How does a small helical protein hold a surface that is greasy in one place and charged in the next? That is the problem here. The target is a tetratricopeptide repeat protein from Alphaproteobacteria, a member of a family built from stacked helical repeats. Its site offers an oily patch (Ala142, Val145, Leu146), a proline (Pro114), positive charges (Lys79, Arg8) and a negative one (Asp115). The binder is a 74-residue minibinder whose long first helix does most of the touching, helped by its second. Every structure and every ranking below is computed; nobody has tested any of this binding in a laboratory.

Target sequence: MNFLPPRRKHLNTTLKTAIAAITLAGMTGTAMANDTQLQFSVESNATRSISSAATAFERGDYAKSVSFSKYALKQGLKKSRKTAALSNLCAALGVQAQYDDAMEACNKALELKPDNWRALSNRAVLHSLTGNEEQARTDMQAAIVLAADEPKLAQNQKILG

Starting design, the first current lead: MSDKEKIEAIIIAIIRTLLAEGVKLYQQILALDELEQKNKLDKKDVKIIQTLIKILSKKGMKVHGKIKTLSDQI

Modelled complex:
Amino acid sequence: MNFLPPRRKHLNTTLKTAIAAITLAGMTGTAMANDTQLQFSVESNATRSISSAATAFERGDYAKSVSFSKYALKQGLKKSRKTAALSNLCAALGVQAQYDDAMEACNKALELKPDNWRALSNRAVLHSLTGNEEQARTDMQAAIVLAADEPKLAQNQKILG
Amino acid sequence: MSDKEKIEAIIIAIIRTLLAEGVKLYQQILALDELEQKNKLDKKDVKIIQTLIKILSKKGMKVHGKIKTLSDQI
């Protein structure tokens, strides 16, 4: 009664799930968040060095995050783990305003896996930070299409509009 | 370029095309949702918008499923 508009209450479960996934990221996942800046995202569920890069990133040690990500990339990773390491590298470089190197890392990640939502979200943040707002919106919307239930995507989408 | 690399390149191109389609469908749903929120519409127009959102959402679910299937091949 109090959670959905009356006009949406009668959708079937399958359709509600699909619409909720698409609209939740744009409408409810960022409600009352007081974050005024776009956020990079790191992957922590991978090899030890990729997880170490994510931990360093979350602690604000971005130089160490870069070092762990580059170390991971030297280890002959399979495509999905290589993509995660490149996406983490993109985030750590991007926070440090090393935009050209960050963009190269994000682009390499998306060459391997064009459907990696985290790399798309990170590239969207870079595009916004470098004044490419239309490209930022497109990349963020692609990330949302792929992973609509991720809370950071909902926050970033709200900021980008 | 090996045959495997050629196949993967084609799959990646198809994923990019499908993702662009998914983004267009999402943008149409957002535009319809915004139109419904910002206007005092009668029941007939509300039902039309809800029907269009339902159609677009079904297409979006199929696009997402195709991307998932293709991504598993690379």

## Threonine at position 71

Does threonine in place of Ser71 undermine what the current lead already does well against the target?

Prediction: Yes, badly; the variant ranks far worse, and the lead stays. Ser71, on the binder's second helix, hydrogen-bonds to the target's Asp115, while its backbone bonds to Lys113. Threonine keeps the hydroxyl but adds a methyl group, and the model no longer places it with confidence. Perhaps there is little room for the extra bulk.

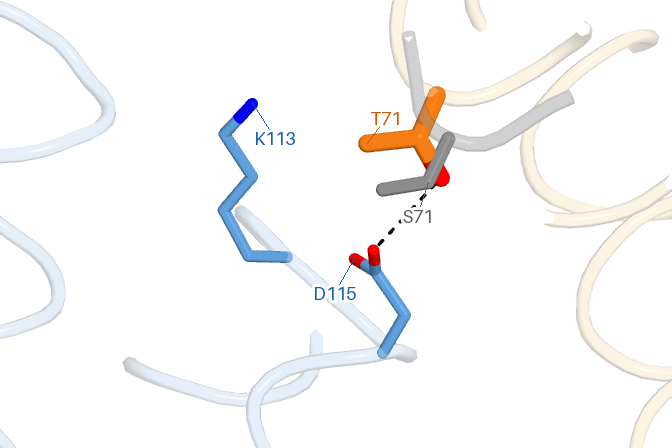
Threonine in place of Ser71, near the target's Lys113 and Asp115, with the old side chain gray, the new one orange and the target's residues blue. Each close-up shows one of several predicted models, with close polar atoms joined by dashes; the description keeps to bonds found in a majority of the models.

## Lysine at position 8

Is lysine in place of Glu8 a gain-of-affinity swap?

Prediction: No, it reduces affinity by a large margin, so the current lead is unchanged. Glu8 sits early in the binder's first helix and forms a salt bridge with the target's Lys79. Lysine reverses the charge, so two positive groups would now face each other. The variant has no dependable pose, and repulsion is a reasonable inference.

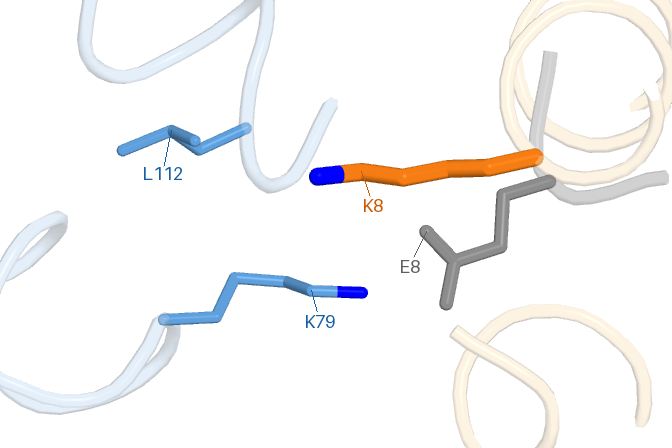
Lysine in place of Glu8, with the target's Lys79 and Leu112.

## Positions 12, 30 and 71 together

Is it correct to say that a variant with threonine in place of Ile12, isoleucine in place of Leu30 and glutamate in place of Ser71 outperforms the current lead in binding the target?

Prediction: Incorrect; it underperforms heavily, and the lead stays. Thr12 still rests on the target's Pro114, as Ile12 does. Position 30 trades slight contact with Gln141 and Gln157 for slight contact with Pro5. At position 71, serine's hydrogen bond to Asp115 gives way to a glutamate lying against that same acid. Like charges repel, which may contribute, but three swaps made at once cannot be told apart.

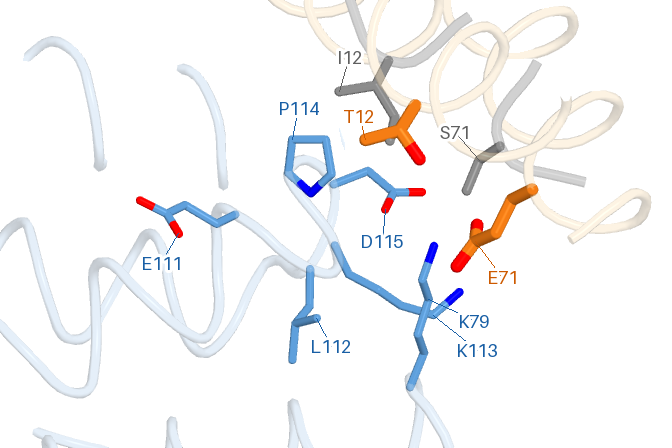
Glutamate in place of Ser71 and threonine in place of Ile12, with the target's Lys79, Glu111, Leu112, Lys113, Pro114 and Asp115.

## Glutamine at position 19

How does glutamine in place of Leu19 change affinity for the target?

Prediction: It probably lowers it, and by a lot; the current lead stands. Leu19, on the first helix, nestles against the target's Ala142, Val145 and Leu146. Glutamine is similar in length but polar, a poor match for an oily patch. The model finds no trustworthy placement for it, so the mismatch is an inference rather than something seen.

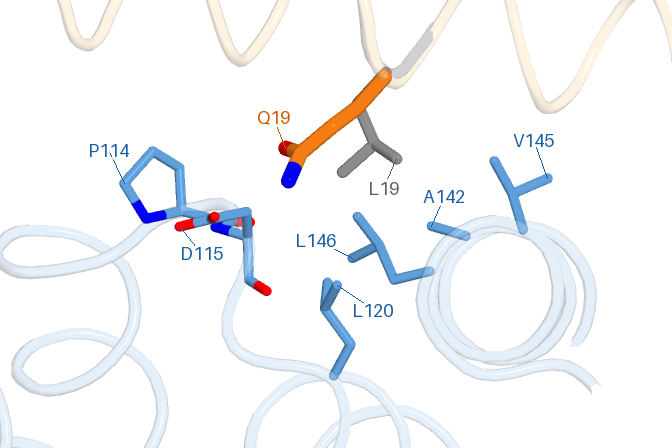
Glutamine in place of Leu19, laid onto the earlier design's pose, with the target's Pro114, Asp115, Leu120, Ala142, Val145 and Leu146.

## Isoleucine at position 19

Suppose a colleague asks for a check: is the version with isoleucine in place of Leu19 a better binder than the current lead?

Prediction: Yes, it is the better binder, and it becomes the current lead. The side chain stays greasy and keeps its contacts with the target's Ala142 and Leu146, giving up Val145 and gaining Asp115. Leucine and isoleucine have the same atoms, arranged differently, so the branch beside the backbone may simply suit this spot better.

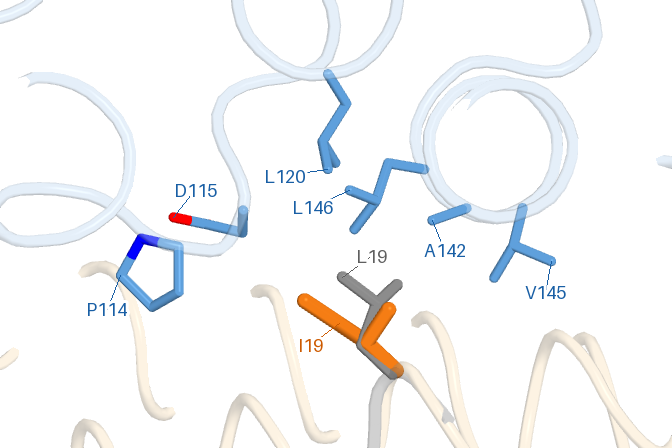
Isoleucine in place of Leu19, with the target's Pro114, Asp115, Leu120, Ala142, Val145 and Leu146.

## Aspartate at position 37

A basic question, but a useful one: what does aspartate in place of Gln37 do to affinity for the target?

Prediction: It reduces it sharply, and the lead is kept. Gln37, near the end of the first helix, lies against the target's Arg7. An acid beside an arginine sounds attractive, yet Asp37 makes no lasting contact. The binder's His64 also loses its hold on Leu146. Aspartate is shorter than glutamine, so it may not reach.

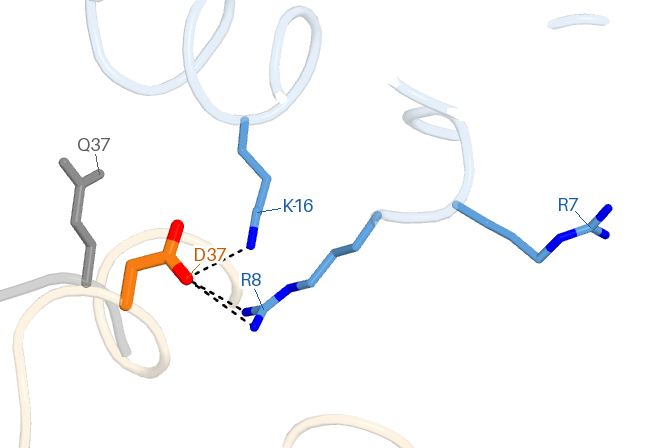
Aspartate in place of Gln37, with the target's Arg7, Arg8 and Lys16.

## Aspartate at position 36

Does aspartate in place of Glu36 undermine what the current lead already does well against the target?

Prediction: Yes, severely; the lead does not change. Glu36 forms a salt bridge with the target's Arg8 from the first helix. Aspartate carries the same charge on a shorter side chain, and the variant's pose cannot be relied on. Since charge is conserved, lost reach is the likelier explanation.

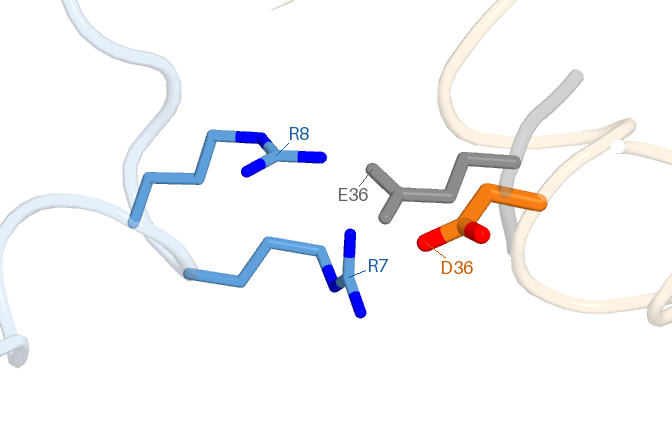
Aspartate in place of Glu36, laid onto the earlier design's pose, with the target's Arg7 and Arg8.

## Positions 23, 37 and 50 together

Is the combination of tyrosine in place of Val23, tryptophan in place of Gln37 and serine in place of Gln50 a gain-of-affinity change?

Prediction: No, it reduces affinity greatly, and the current lead remains. Val23 is a compact residue on the target's Gln141 and Ala142; Gln37 touches Arg7; Gln50, on the second helix, has no steady contact to lose. None of the replacements is placed with confidence. Two large aromatic rings may crowd the interface, though the trio hides which swap matters.

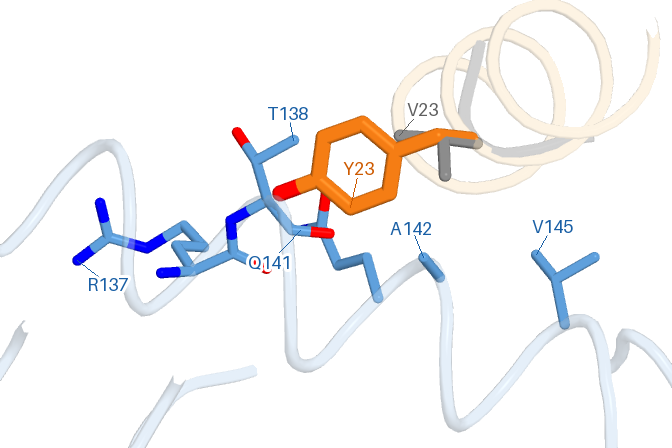
Tyrosine in place of Val23, laid onto the earlier design's pose, with the target's Arg137, Thr138, Gln141, Ala142 and Val145.

## Proline at position 12

Is it correct to say that the variant with proline in place of Ile12 outperforms the current lead in binding the target?

Prediction: Incorrect; performance is about on par, so the lead is retained. Ile12 sits against the target's Pro114, and Pro12 does the same. Elsewhere, the binder's Glu8 loses its salt bridge with Lys79. The preserved nonpolar contact may help offset that loss.

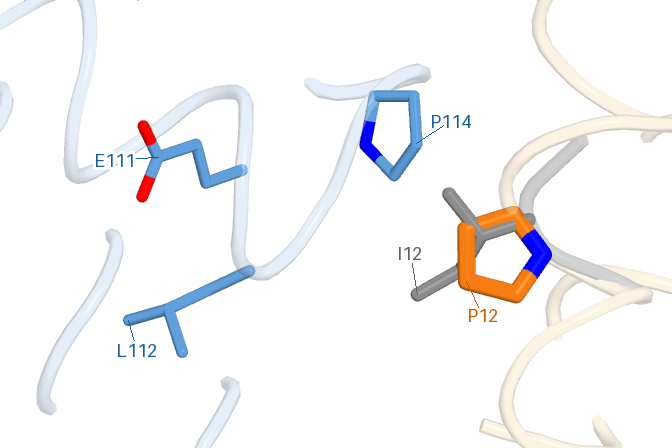
Proline in place of Ile12, with the target's Glu111, Leu112 and Pro114.

## Positions 19, 23 and 37 together

How do leucine in place of Ile19, tyrosine in place of Val23 and alanine in place of Gln37 together change affinity for the target?

Prediction: They probably lower it, by a wide margin; the current lead holds. The first swap restores the starting design's leucine, giving up an isoleucine that meets the target's Asp115, Ala142 and Leu146. The second puts a bulky ring where valine meets Gln141 and Ala142, and the third shortens a side chain resting on Arg7. With no reliable pose, the blame cannot be divided, though tyrosine's size is a plausible part of it.

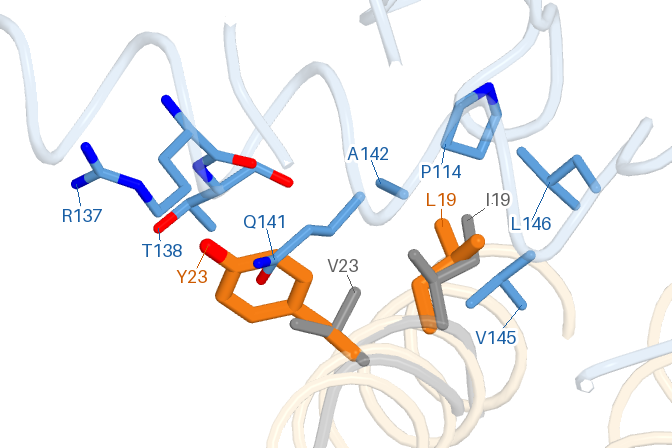
Leucine in place of Ile19 and tyrosine in place of Val23, laid onto the earlier design's pose, with the target's Pro114, Arg137, Thr138, Gln141, Ala142, Val145 and Leu146.

## Methionine at position 19

The same colleague returns: is the version with methionine in place of Ile19 a better binder than the current lead?

Prediction: No, it is a much poorer binder, and the lead stays. Met19 touches the target's Pro114, Asp115 and Leu120 but leaves Ala142 and Leu146. The binder's Asp33 and Glu36 gain polar contacts with Arg7, which evidently do not compensate. Methionine is greasy too, so losing the oily patch seems to matter more than the residue's general character.

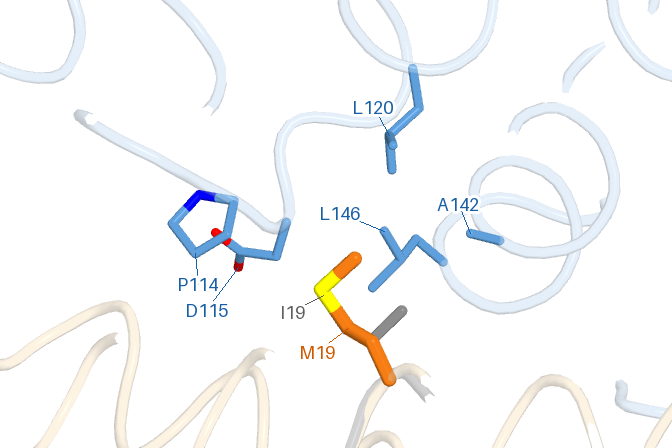
Methionine in place of Ile19, with the target's Pro114, Asp115, Leu120, Ala142 and Leu146.

## Threonine at position 29

Another simple question: what does threonine in place of Ile29 do to affinity for the target?

Prediction: It reduces it strongly; the current lead is untouched. Ile29, on the first helix, covers the target's Phe3 and Pro5, both nonpolar. Threonine is smaller and partly polar, so it probably offers them less. Its own contacts cannot be read, because the model is unsure of the pose.

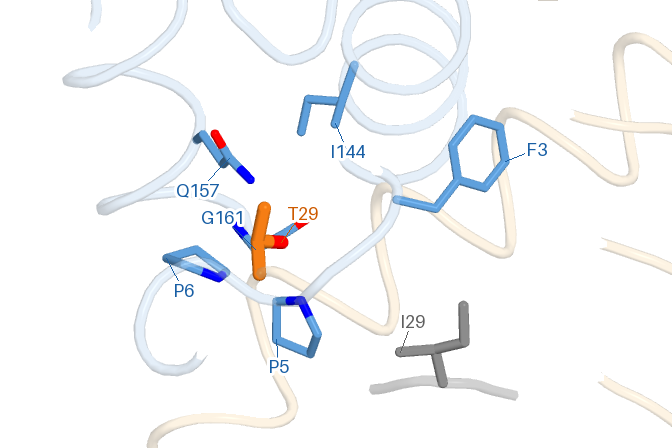
Threonine in place of Ile29, laid onto the earlier design's pose, with the target's Phe3, Pro5, Pro6, Ile144, Gln157 and Gly161.

## Leucine at position 67

Does leucine in place of Ile67 undermine what the current lead already does well against the target?

Prediction: Yes, to a large degree, and the lead is kept. Ile67, on the second helix, meets the target's Asp115 and Leu146. Leucine is equally greasy and equally large, so only the shape differs. The model offers no firm pose, and the known contacts do not explain so big a drop.

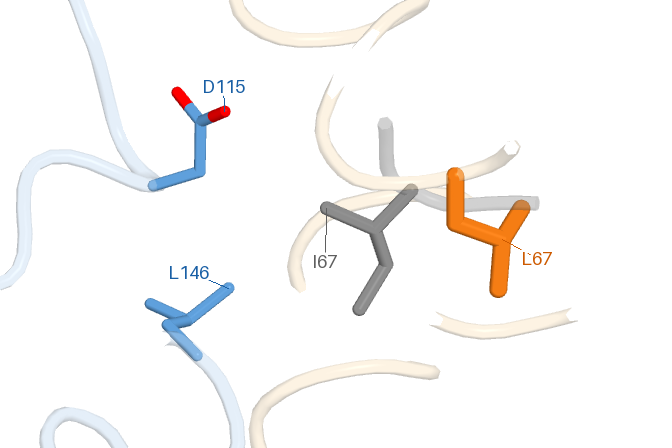
Leucine in place of Ile67, laid onto the earlier design's pose, with the target's Asp115 and Leu146.

## Histidine at position 15

Is histidine in place of Ile15 a gain-of-affinity swap?

Prediction: No, it reduces affinity markedly, so the current lead continues. Ile15 presses on the target's Pro114 from the first helix. Histidine brings a polar ring to a place served by a plain hydrocarbon side chain, which may be why the variant fails to settle into a convincing pose.

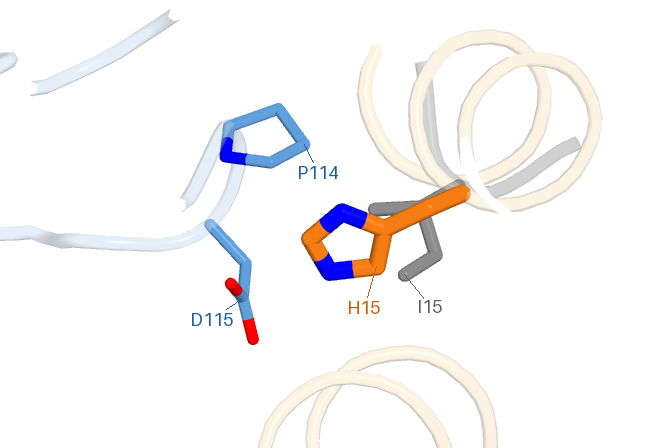
Histidine in place of Ile15, laid onto the earlier design's pose, with the target's Pro114 and Asp115.

## Positions 22, 36 and 53 together

Is it correct to say that a variant with isoleucine in place of Gly22, tyrosine in place of Glu36 and valine in place of Ile53 outperforms the current lead in binding the target?

Prediction: Incorrect; it falls far short, and the lead stays. Gly22 only grazes the target's Phe3 and Val145, Glu36 pairs with Arg8, and Ile53, on the second helix, also leans on Arg8. Tyrosine has no negative charge for that arginine, a likely handicap. Still, the pose is unreliable and the swaps are not separated.

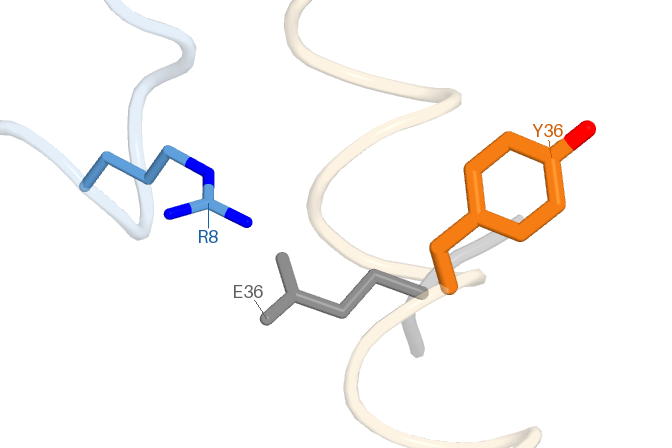
Tyrosine in place of Glu36, laid onto the earlier design's pose, with the target's Arg8.

## Lysine at position 64

How does lysine in place of His64 change affinity for the target?

Prediction: It probably raises it, and this variant becomes the current lead. His64, on the second helix, touches the target's Met1 and Leu146, and its side chain hydrogen-bonds to the backbone of Leu146. Lys64 keeps only the packing against Leu146. On paper that is less contact, so the contacts do not explain the gain.

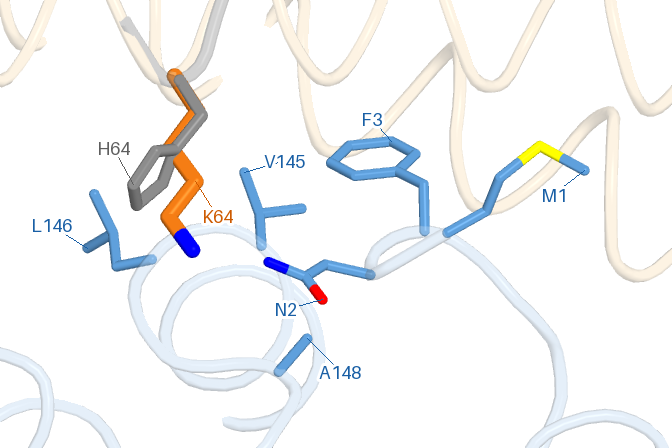
Lysine in place of His64, with the target's Met1, Asn2, Phe3, Val145, Leu146 and Ala148.

## Positions 27, 37 and 74 together

One more check for the colleague: is the version with serine in place of Gln27, tyrosine in place of Gln37 and tyrosine in place of Ile74 a better binder than the current lead?

Prediction: No, it is a far poorer binder, and the lead stays. Gln27 hydrogen-bonds to the target's Gln141, and Gln37 rests on Arg7. Ile74, the last residue, bonds to Lys79 through its backbone, which a new side chain need not abolish. Serine may be too short to reach Gln141, but with no settled pose the three effects remain tangled.

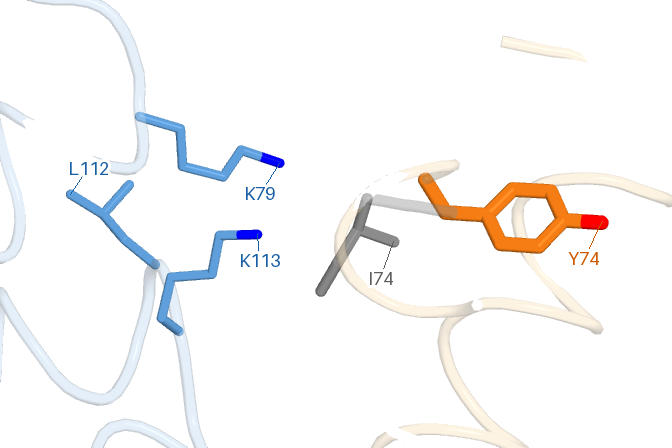
Tyrosine in place of Ile74, laid onto the earlier design's pose, with the target's Lys79, Leu112 and Lys113.

## Positions 12, 30 and 61 together

At the risk of sounding elementary: what do lysine in place of Ile12, lysine in place of Leu30 and asparagine in place of Met61 do to affinity for the target?

Prediction: Together they raise it, and the variant becomes the current lead. Lys12 still lies on the target's Pro114 and adds a hydrogen bond to the backbone of Glu111, despite sitting near the like-charged Lys79. Lys30 exchanges Pro5 for Gly161, bonding to its backbone. Asn61, on the second helix, exchanges packing on Asn2 for a hydrogen bond to the backbone of Phe3. Lys64 moves from Leu146 to Phe3 and Val145, while Glu36 loses its salt bridge with Arg8. The new polar contacts may account for the gain, but no single swap can claim it.

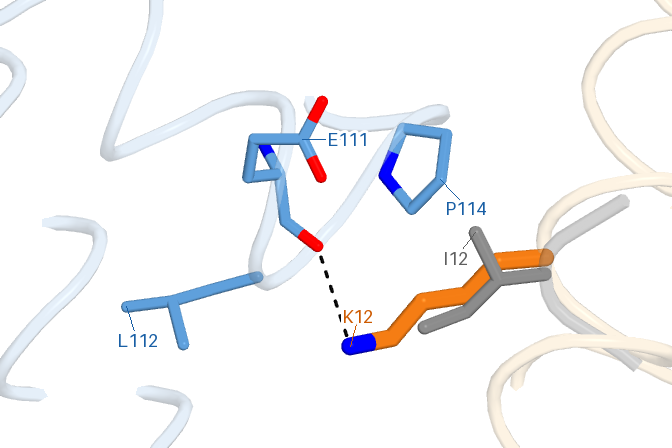
Lysine in place of Ile12, with the target's Glu111, Leu112 and Pro114.

## Phenylalanine at position 22

Does phenylalanine in place of Gly22 undermine what the current lead already does well against the target?

Prediction: Yes, it ranks worse, and the lead stays. Phe22 packs firmly on the target's Phe3 and Val145, which glycine scarcely meets. In return, the binder's Leu25 loses Phe3, and Lys64 loses both Phe3 and Val145. The large ring probably displaces neighbors that already use those surfaces.

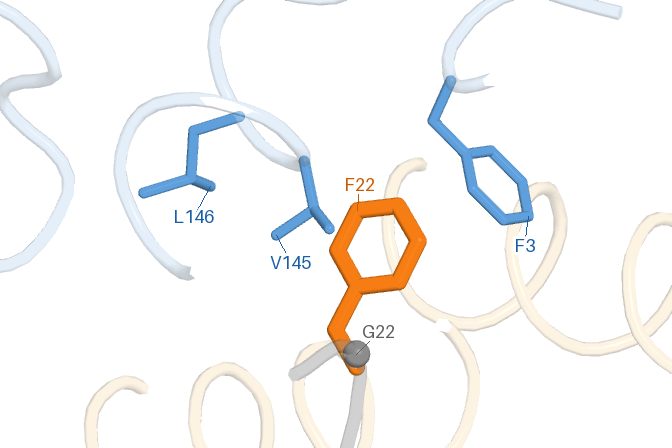
Phenylalanine in place of Gly22, with the target's Phe3, Val145 and Leu146.

## What this target wants from a binder

The best design overall is the lead that carries Lys12, Ile19, Lys30, Asn61 and Lys64. It is predicted to be far better than the starting design.

Final design: MSDKEKIEAIIKAIIRTLIAEGVKLYQQIKALDELEQKNKLDKKDVKIIQTLIKILSKKGNKVKGKIKTLSDQI

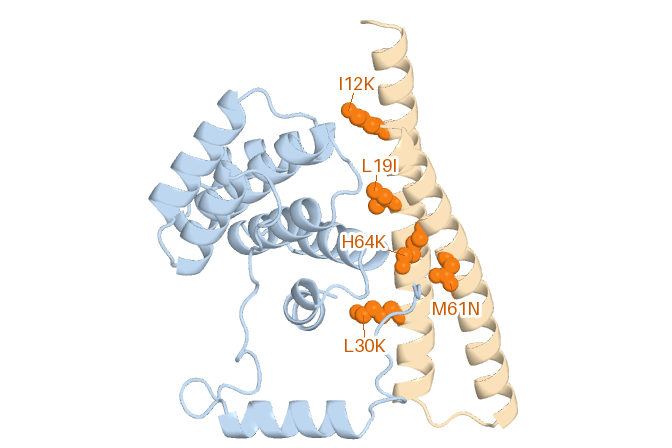
The whole final complex, with the target pale blue, the binder pale orange and the side chains that differ from the start shown as orange spheres.

So what do the predictions favor? Along the greasy stretch, they favor isoleucine at positions 15, 19, 29 and 67. Position 19 is the best explored: isoleucine beats leucine there, while glutamine and methionine do much worse, so greasiness alone is not enough. Valine suits position 23; tyrosine appears there only in losing combinations, which is a warning rather than proof.

At the charged edge, the predictions favor glutamate at position 8, facing the target's Lys79, and serine at position 71, near Asp115. Position 36 favors glutamate over the shorter aspartate, even though its salt bridge is absent from the final model. Glutamine is the safest choice at position 37, where aspartate alone is costly and other replacements fail only in company.

Position 12 is more tolerant: proline matches isoleucine, and lysine belongs to a winning trio. Lysine at 30 and asparagine at 61 share that trio's credit, so their separate worth is unknown. Lysine at 64 improves on histidine by itself, for reasons the contacts leave open.

What should a designer avoid? The predictions warn against reversing the charge at position 8, putting polar side chains against the oily patch or Pro114 at positions 19 and 15, and filling the small space at Gly22 with a large ring. They also suggest checking what a new contact displaces before counting it as a gain.